The target is an XRE family transcriptional regulator from Eubacteriales.

Target sequence: MNSDYDIESTEHLLQELKKIKLNPKALHAFQEQYTPHHSFQSLSDYLNYYIAEHPNLETRKICIDANITPSYGNQIFNGTKKRPGKYKLIPICIAMGMSLTETNRALRLAEAAELDPRNKQDMALIICINEKVRTTYEVNEFLTAAELPPLE

Starting minibinder sequence: MSEGLSPEEKKEAFYDISLEVQVKQYKFRRRMEASGEEGSPRAREAERLYGRMRDLFKRVEAGEDPDPLLEEARRVQEEHLRVI

Here is the predicted structure of the unmutated complex.
């Protein structure tokens, strides 16, 4: 039993899909046999699963640390807001203590662009994630010191 | 909660209750998985109650009056807490 859902990589799945012919029955057979350890259907489902795996996380504290209103944050957590913008979601992921891989998964589930290590602002955000910064206040101190626009 | 809430505030209260039940249900699932009790009557009852909460959530999203839905959500939450 493997609880680390980051092990099943996109590359592995792409390699398996190369073996599937252009045939609806073959596609359906693969879909029925494919049982990802944790396949998330929505951003809300992923975030709630993450919170359940980390007993120290509370949605109210996440909102405070991310510097968002409880109403807006709860709309994301409960699935009402399905596609928050990239730079609205990143502070939430940071407040939750997510890794870069976990943050990018949340961004994909929100149908937003992943963090781009060639973008100057995203470089700074990736550093914050790797250094385990937890609050938007700290992120904005770093961004401002680096002469980059703070997160709103 | 006893203050006169606007319709928007009642929706927010509903969403808070719905999320609390959701978070506790995910934690309960993990406990039941760890103990091998996923199919037990207790686990099935918790899932039924969670499903009722999700049905209420869809009705709030559809624009139904939040007052009776908030009252029902509180009852579902209390019942769910007794099961988990």
């Amino acid at each position: 039993m493997n609880s680390d859902y980051d092990i099943e990589s996109t590359e592995h799945l792409l390699q398996e899909l190369k073996k599937i012919k252009l045939n609806p029955k073959a596609l359906h057979a693969f879909q029925e046999q494919y049982t990802p350890h944790h396949s998330f259907q929505s951003l809300s489902d992923y975030l709630n699963y993450y919170i359940a795996e980390h007993p120290n996380l509370e949605t109210r504290k996440i909102c405070i640390d991310a510097n968002i209103t409880p109403s807006y944050g709860n709309q994301i957590f409960n699935g009402t807001k399905k596609r928050p913008g990239k730079y609205k979601l990143i502070p939430i992921c940071i407040a939750m203590g997510m890794s870069l891989t976990e943050t990018n998964r949340a961004l994909r589930l929100a149908e937003a662009a992943e963090l781009d290590p060639r973008n100057k602002q995203d470089m700074a955000l990736i550093i914050c994630i790797n250094e385990k910064v937890r609050t938007t206040y700290e992120v904005n101190e770093f961004l401002t010191a680096a002469e980059l626009p703070p997160l709103e | 909660m006893s203050e006169g809430l606007s319709p928007e505030e009642k929706k927010e209260a509903f969403y808070d209750i719905s999320l609390e039940v959701q978070v506790k249900q995910y934690k309960f699932r993990r406990r039941m998985e760890a103990s091998g009790e996923e199919g037990s009557p207790r686990a099935r009852e918790a899932e039924r109650l969670y499903g009722r909460m999700r049905d209420l959530f869809k009705r709030v999203e559809a624009g139904e009056d939040p007052d009776p839905l908030l009252e029902e959500a509180r009852r579902v939450q209390e019942e769910h807490l007794r099961v988990i």

All structures and effects of sequence changes here are computed predictions, not measurements.

Problem: Explain briefly how Q22D, in the binder's first helix, changes binding to the target.

Solution: It erodes predicted binding. The swap replaces a neutral amide with a shorter, negatively charged side chain, but neither design is placed reliably on the target, so contacts cannot explain the loss. The starting design remains the current lead.

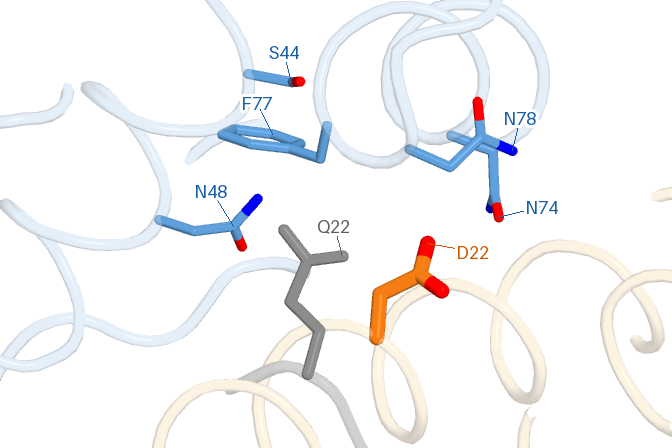
Binder swap Q22D near target N48, F77 and N78, with the old side chain gray, the new one orange and target residues blue. Each close-up shows one of several predicted models, with close polar atoms joined by dashes; only those that persist from model to model count as bonds in the text.

Problem: Would you expect Q22R with Y26F, both in the first helix, to destabilise the complex?

Solution: Yes, it is likely destabilised. The mutant adds a positive charge and removes a hydroxyl. Its placement is still uncertain, and neither swap can be blamed individually.

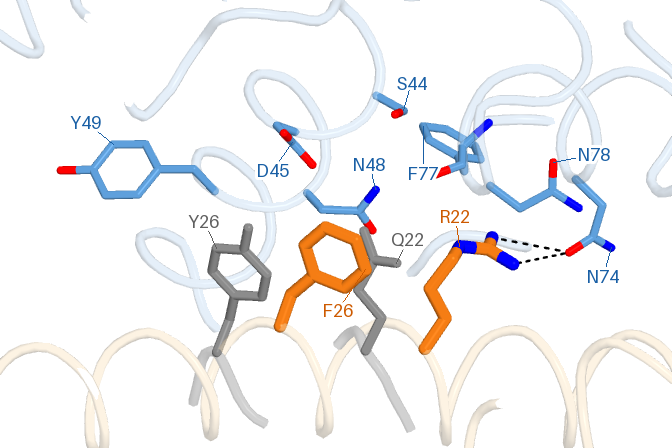
Q22R and Y26F near target N48, Y49, F77 and N78.

Problem: Is R54F, in the binder's second helix, worth making?

Solution: Probably, yes: a large gain in binding is predicted. The binder now adopts a well-defined position, with F54 against target N78. A flat, uncharged ring may suit this surface better than a flexible, charged arginine. This mutant becomes the current lead.

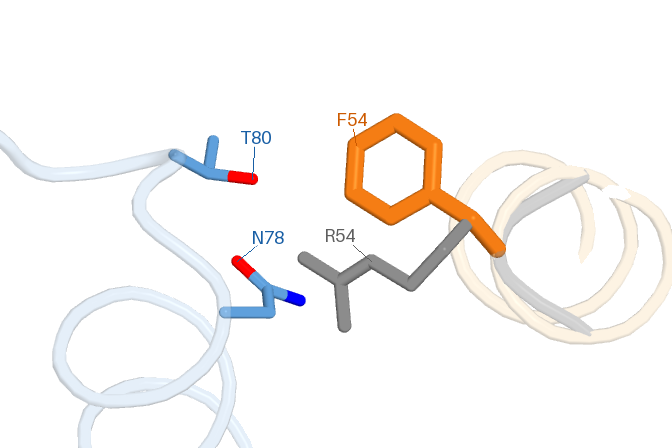
R54F near target N78 and T80, with the earlier binder laid onto the mutant's pose.

Problem: Does pairing L19T in the first helix with Y50E in the second reduce affinity?

Solution: Yes, predicted affinity falls sharply, and the binder's placement becomes uncertain. L19 rests on target T59, N74 and F77, whereas Y50 only grazes target N78. Losing leucine's nonpolar bulk is a plausible cause, though neither swap is tested alone.

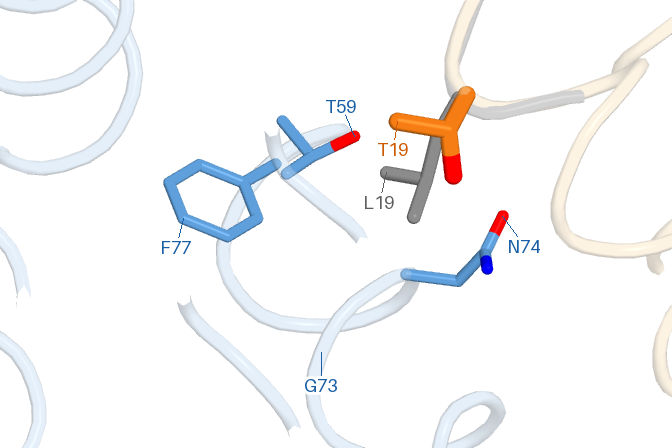
L19T near target T59, N74 and F77, with the mutant laid onto the earlier pose.

Problem: How does Y15E, in the first helix, change binding?

Solution: It greatly weakens predicted binding. Y15 lies against target P70, S71 and N74, and its backbone hydrogen-bonds to that asparagine. The mutant has no dependable pose, perhaps because a charged glutamate cannot replace the ring's broad packing surface.

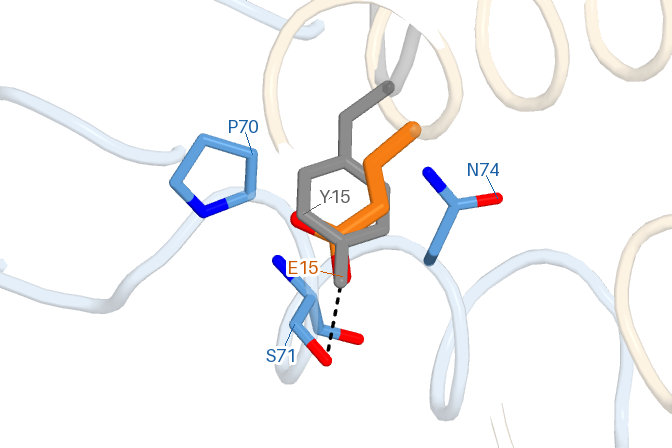
Y15E beside target P70, S71 and N74.

Problem: Would you expect E12W, in the first helix, to destabilise the complex?

Solution: Yes, stability is predicted to drop. E12 forms a salt bridge with target R60, while tryptophan lies against target R60, C63, I64 and P70. Binder Q22 and V23 gain packing with target N48 and I51, respectively, but Y15 loses its backbone bond to target N74, and Y26 leaves target A52. The added contact apparently does not repay these losses.

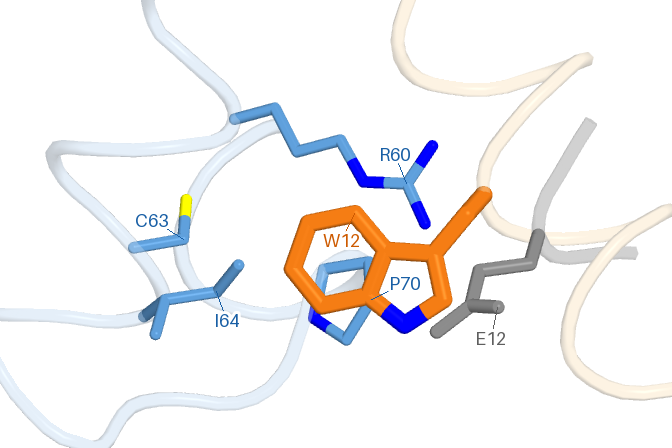
E12W beside target R60, C63, I64 and P70.

Problem: Consider Y15S with Q22Y, both in the first helix. Are they worth making?

Solution: Probably not; binding is predicted to fall steeply, leaving no reliable pose. Serine removes the ring that covers target P70, S71 and N74. Tyrosine replaces an amide that hydrogen-bonds to target N48 and the backbone of target F77. Either change could be responsible.

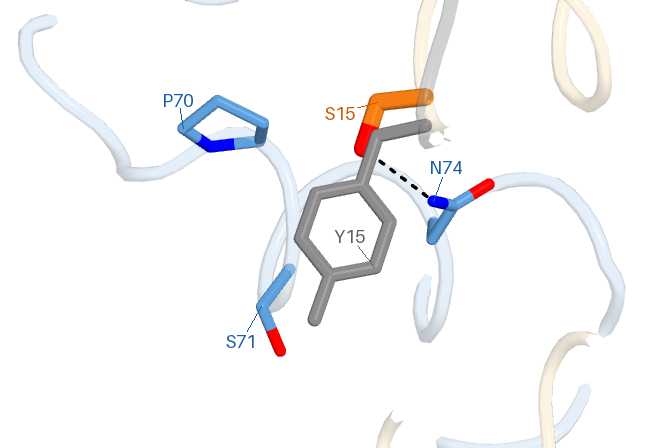
Y15S beside target P70, S71 and N74.

Problem: Does Q22M reduce the binder's affinity?

Solution: Yes, modelled affinity falls. Methionine fits against target F77 and N78 but gives up glutamine's hydrogen bonds to target N48 and the F77 backbone. Since the side chains are similar in size, polarity seems to matter here.

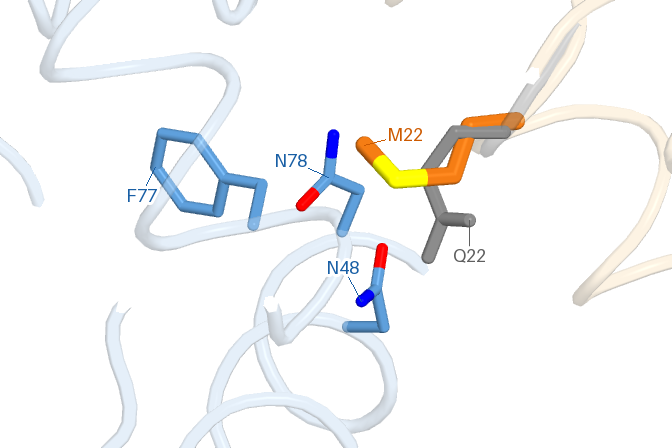
Q22M among target N48, F77 and N78.

Problem: Explain briefly how S18N, in the first helix, changes binding.

Solution: It erodes predicted binding. The serine hydroxyl hydrogen-bonds to target N74, which the new asparagine merely brushes, and binder Q22 loses its packing against target F77. The larger side chain may lack room to align a bond.

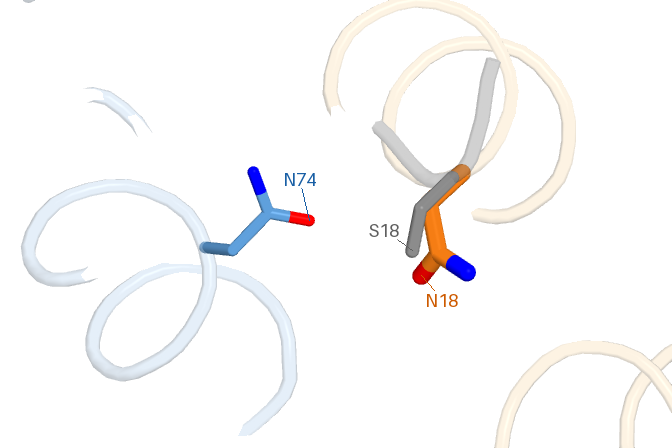
S18N beside target N74.

Problem: Would you expect Q22N to destabilise the complex?

Solution: No, the complex is likely stabilised. Asparagine keeps the hydrogen bonds to target N48 and the F77 backbone, while its packing shifts from target F77 to N78. The same amide on a shorter stem may fit more snugly, with less flexibility to lose. Q22N joins R54F in the current lead.

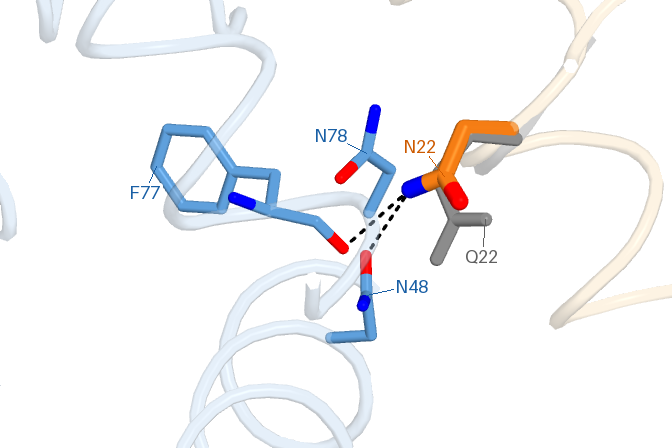
Q22N among target N48, F77 and N78.

Problem: Are E12Q and R30K, both in the first helix, worth making together?

Solution: Probably not; weaker binding is predicted. Q12 still contacts target R60 and P70 but cannot form the salt bridge. R30 rests on target Y49 and pairs with target E53, whereas K30 only skims target D45. The lost charge pairs probably matter, though their separate costs are unknown.

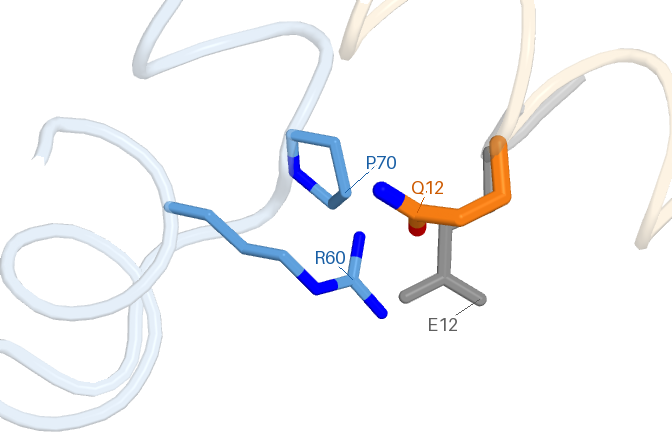
E12Q beside target R60 and P70.

Problem: Does combining S6T, in a binder loop, with V23L, in the first helix, reduce affinity?

Solution: No, it raises predicted affinity. Valine only brushes target N48, I51 and T59, while the longer leucine settles against the nonpolar I51. Binder position 6 has no consistent target contact before or after, so V23L is the likelier contributor, though it is not isolated. Both swaps enter the current lead.

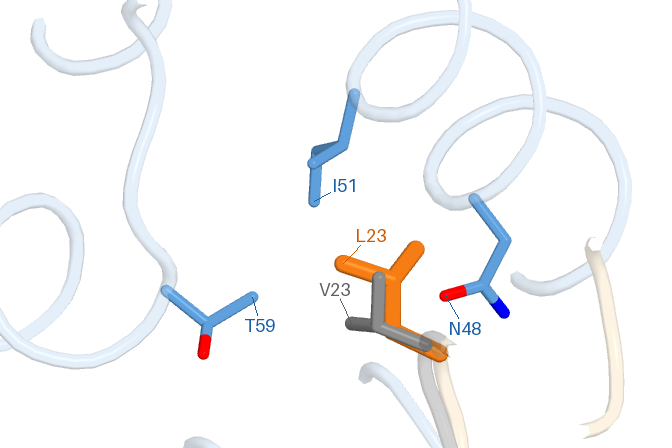
V23L near target N48, I51 and T59.

Problem: How do Y15R and Y26F together change binding?

Solution: They severely erode predicted binding, and the pose becomes uncertain. Arginine puts a flexible, charged chain where a ring meets target P70, S71 and N74. Phenylalanine removes the hydroxyl from the ring lying on target N48, Y49 and A52. This mutant alone cannot separate the effects.

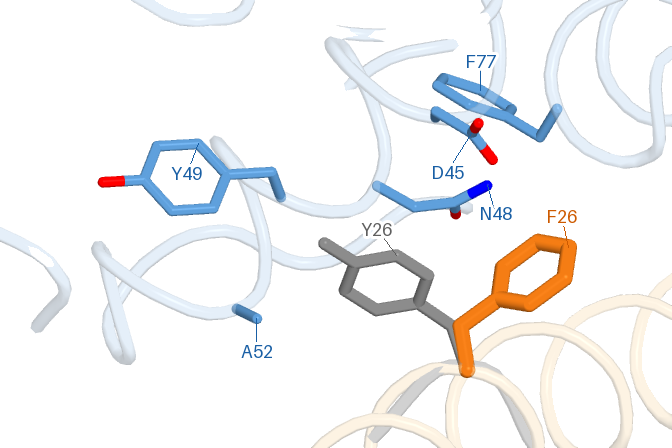
Y26F near target N48, Y49 and A52, with the mutant laid onto the earlier pose.

Problem: Would you expect N22S to destabilise the complex?

Solution: Yes, it is likely much less stable. Serine makes only glancing contact with target F77 and N78, and the hydrogen bonds to target N48 and the F77 backbone disappear. Although polar, it seems too short to bridge these partners.

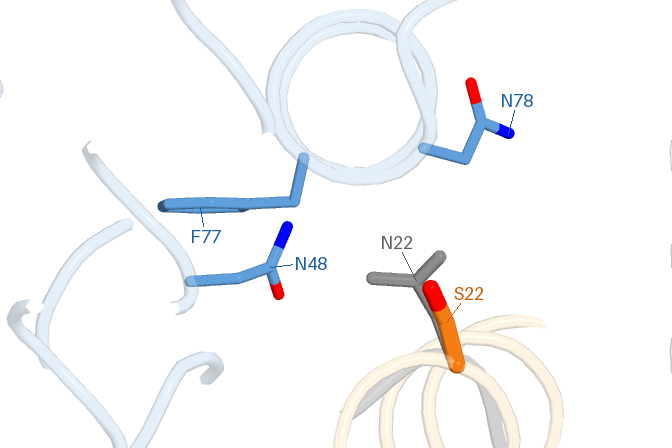
N22S among target N48, F77 and N78.

Problem: Is Y26F worth making by itself?

Solution: Not for binding; essentially no change is expected, and the current lead keeps Y26. Both rings sit against target N48, Y49 and A52, so the hydroxyl appears dispensable. This points to Y15R as the main liability in the earlier pair.

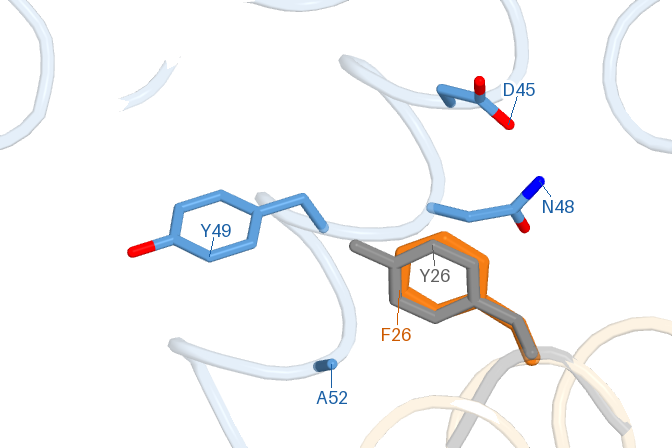
Y26F beside target D45, N48, Y49 and A52.

Problem: Does Y26L reduce the binder's affinity?

Solution: Yes, a large drop is predicted. Leucine keeps contact with target N48 but loses target Y49 and A52. Since phenylalanine is tolerated, the position seems to need a ring's reach and flat face more than hydrophobicity alone.

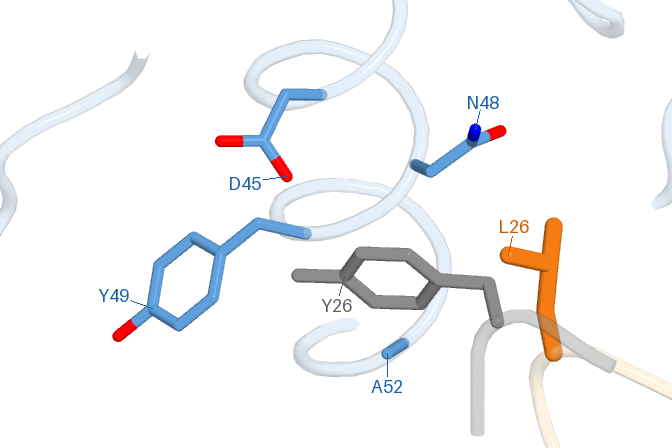
Y26L beside target D45, N48, Y49 and A52.

The best design overall carries S6T, Q22N, V23L and R54F. It has a confidently modelled interface and is predicted to bind far better than the start.

Final sequence: MSEGLTPEEKKEAFYDISLEVNLKQYKFRRRMEASGEEGSPRAREAERLYGRMFDLFKRVEAGEDPDPLLEEARRVQEEHLRVI

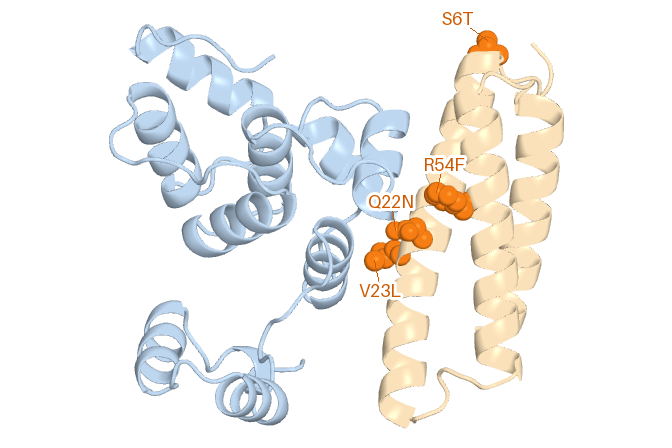
The final complex, with the target pale blue, the binder pale orange and side chains that differ from the start as orange spheres.

Against this target, the predictions favor a first helix that combines broad packing with precisely placed polar groups. For packing, they favor tyrosine at binder position 15 against target P70, S71 and N74, and an aromatic ring at 26 across target N48, Y49 and A52. Leucines at 19 and 23 cover target T59, F77 and I51, though their support comes from paired swaps. The preferred polar groups are serine at 18, bonding to target N74, and asparagine at 22, bridging target N48 and the F77 backbone. Acidic residues at 12 and 16 lie by target R60, with D16 making the final design's salt bridge, while arginine at 30 pairs with target E53.

On the second helix, the predictions favor phenylalanine at 54 against target N78. Binder F57 adds packing with target N74 and Q75, and E61 hydrogen-bonds to target S71 and Q75, though neither is varied. The changes to avoid, by these predictions, are removing the rings at 15 or 26, replacing the small serine at 18 with asparagine, abandoning the amide at 22, and trading salt bridges for packing alone.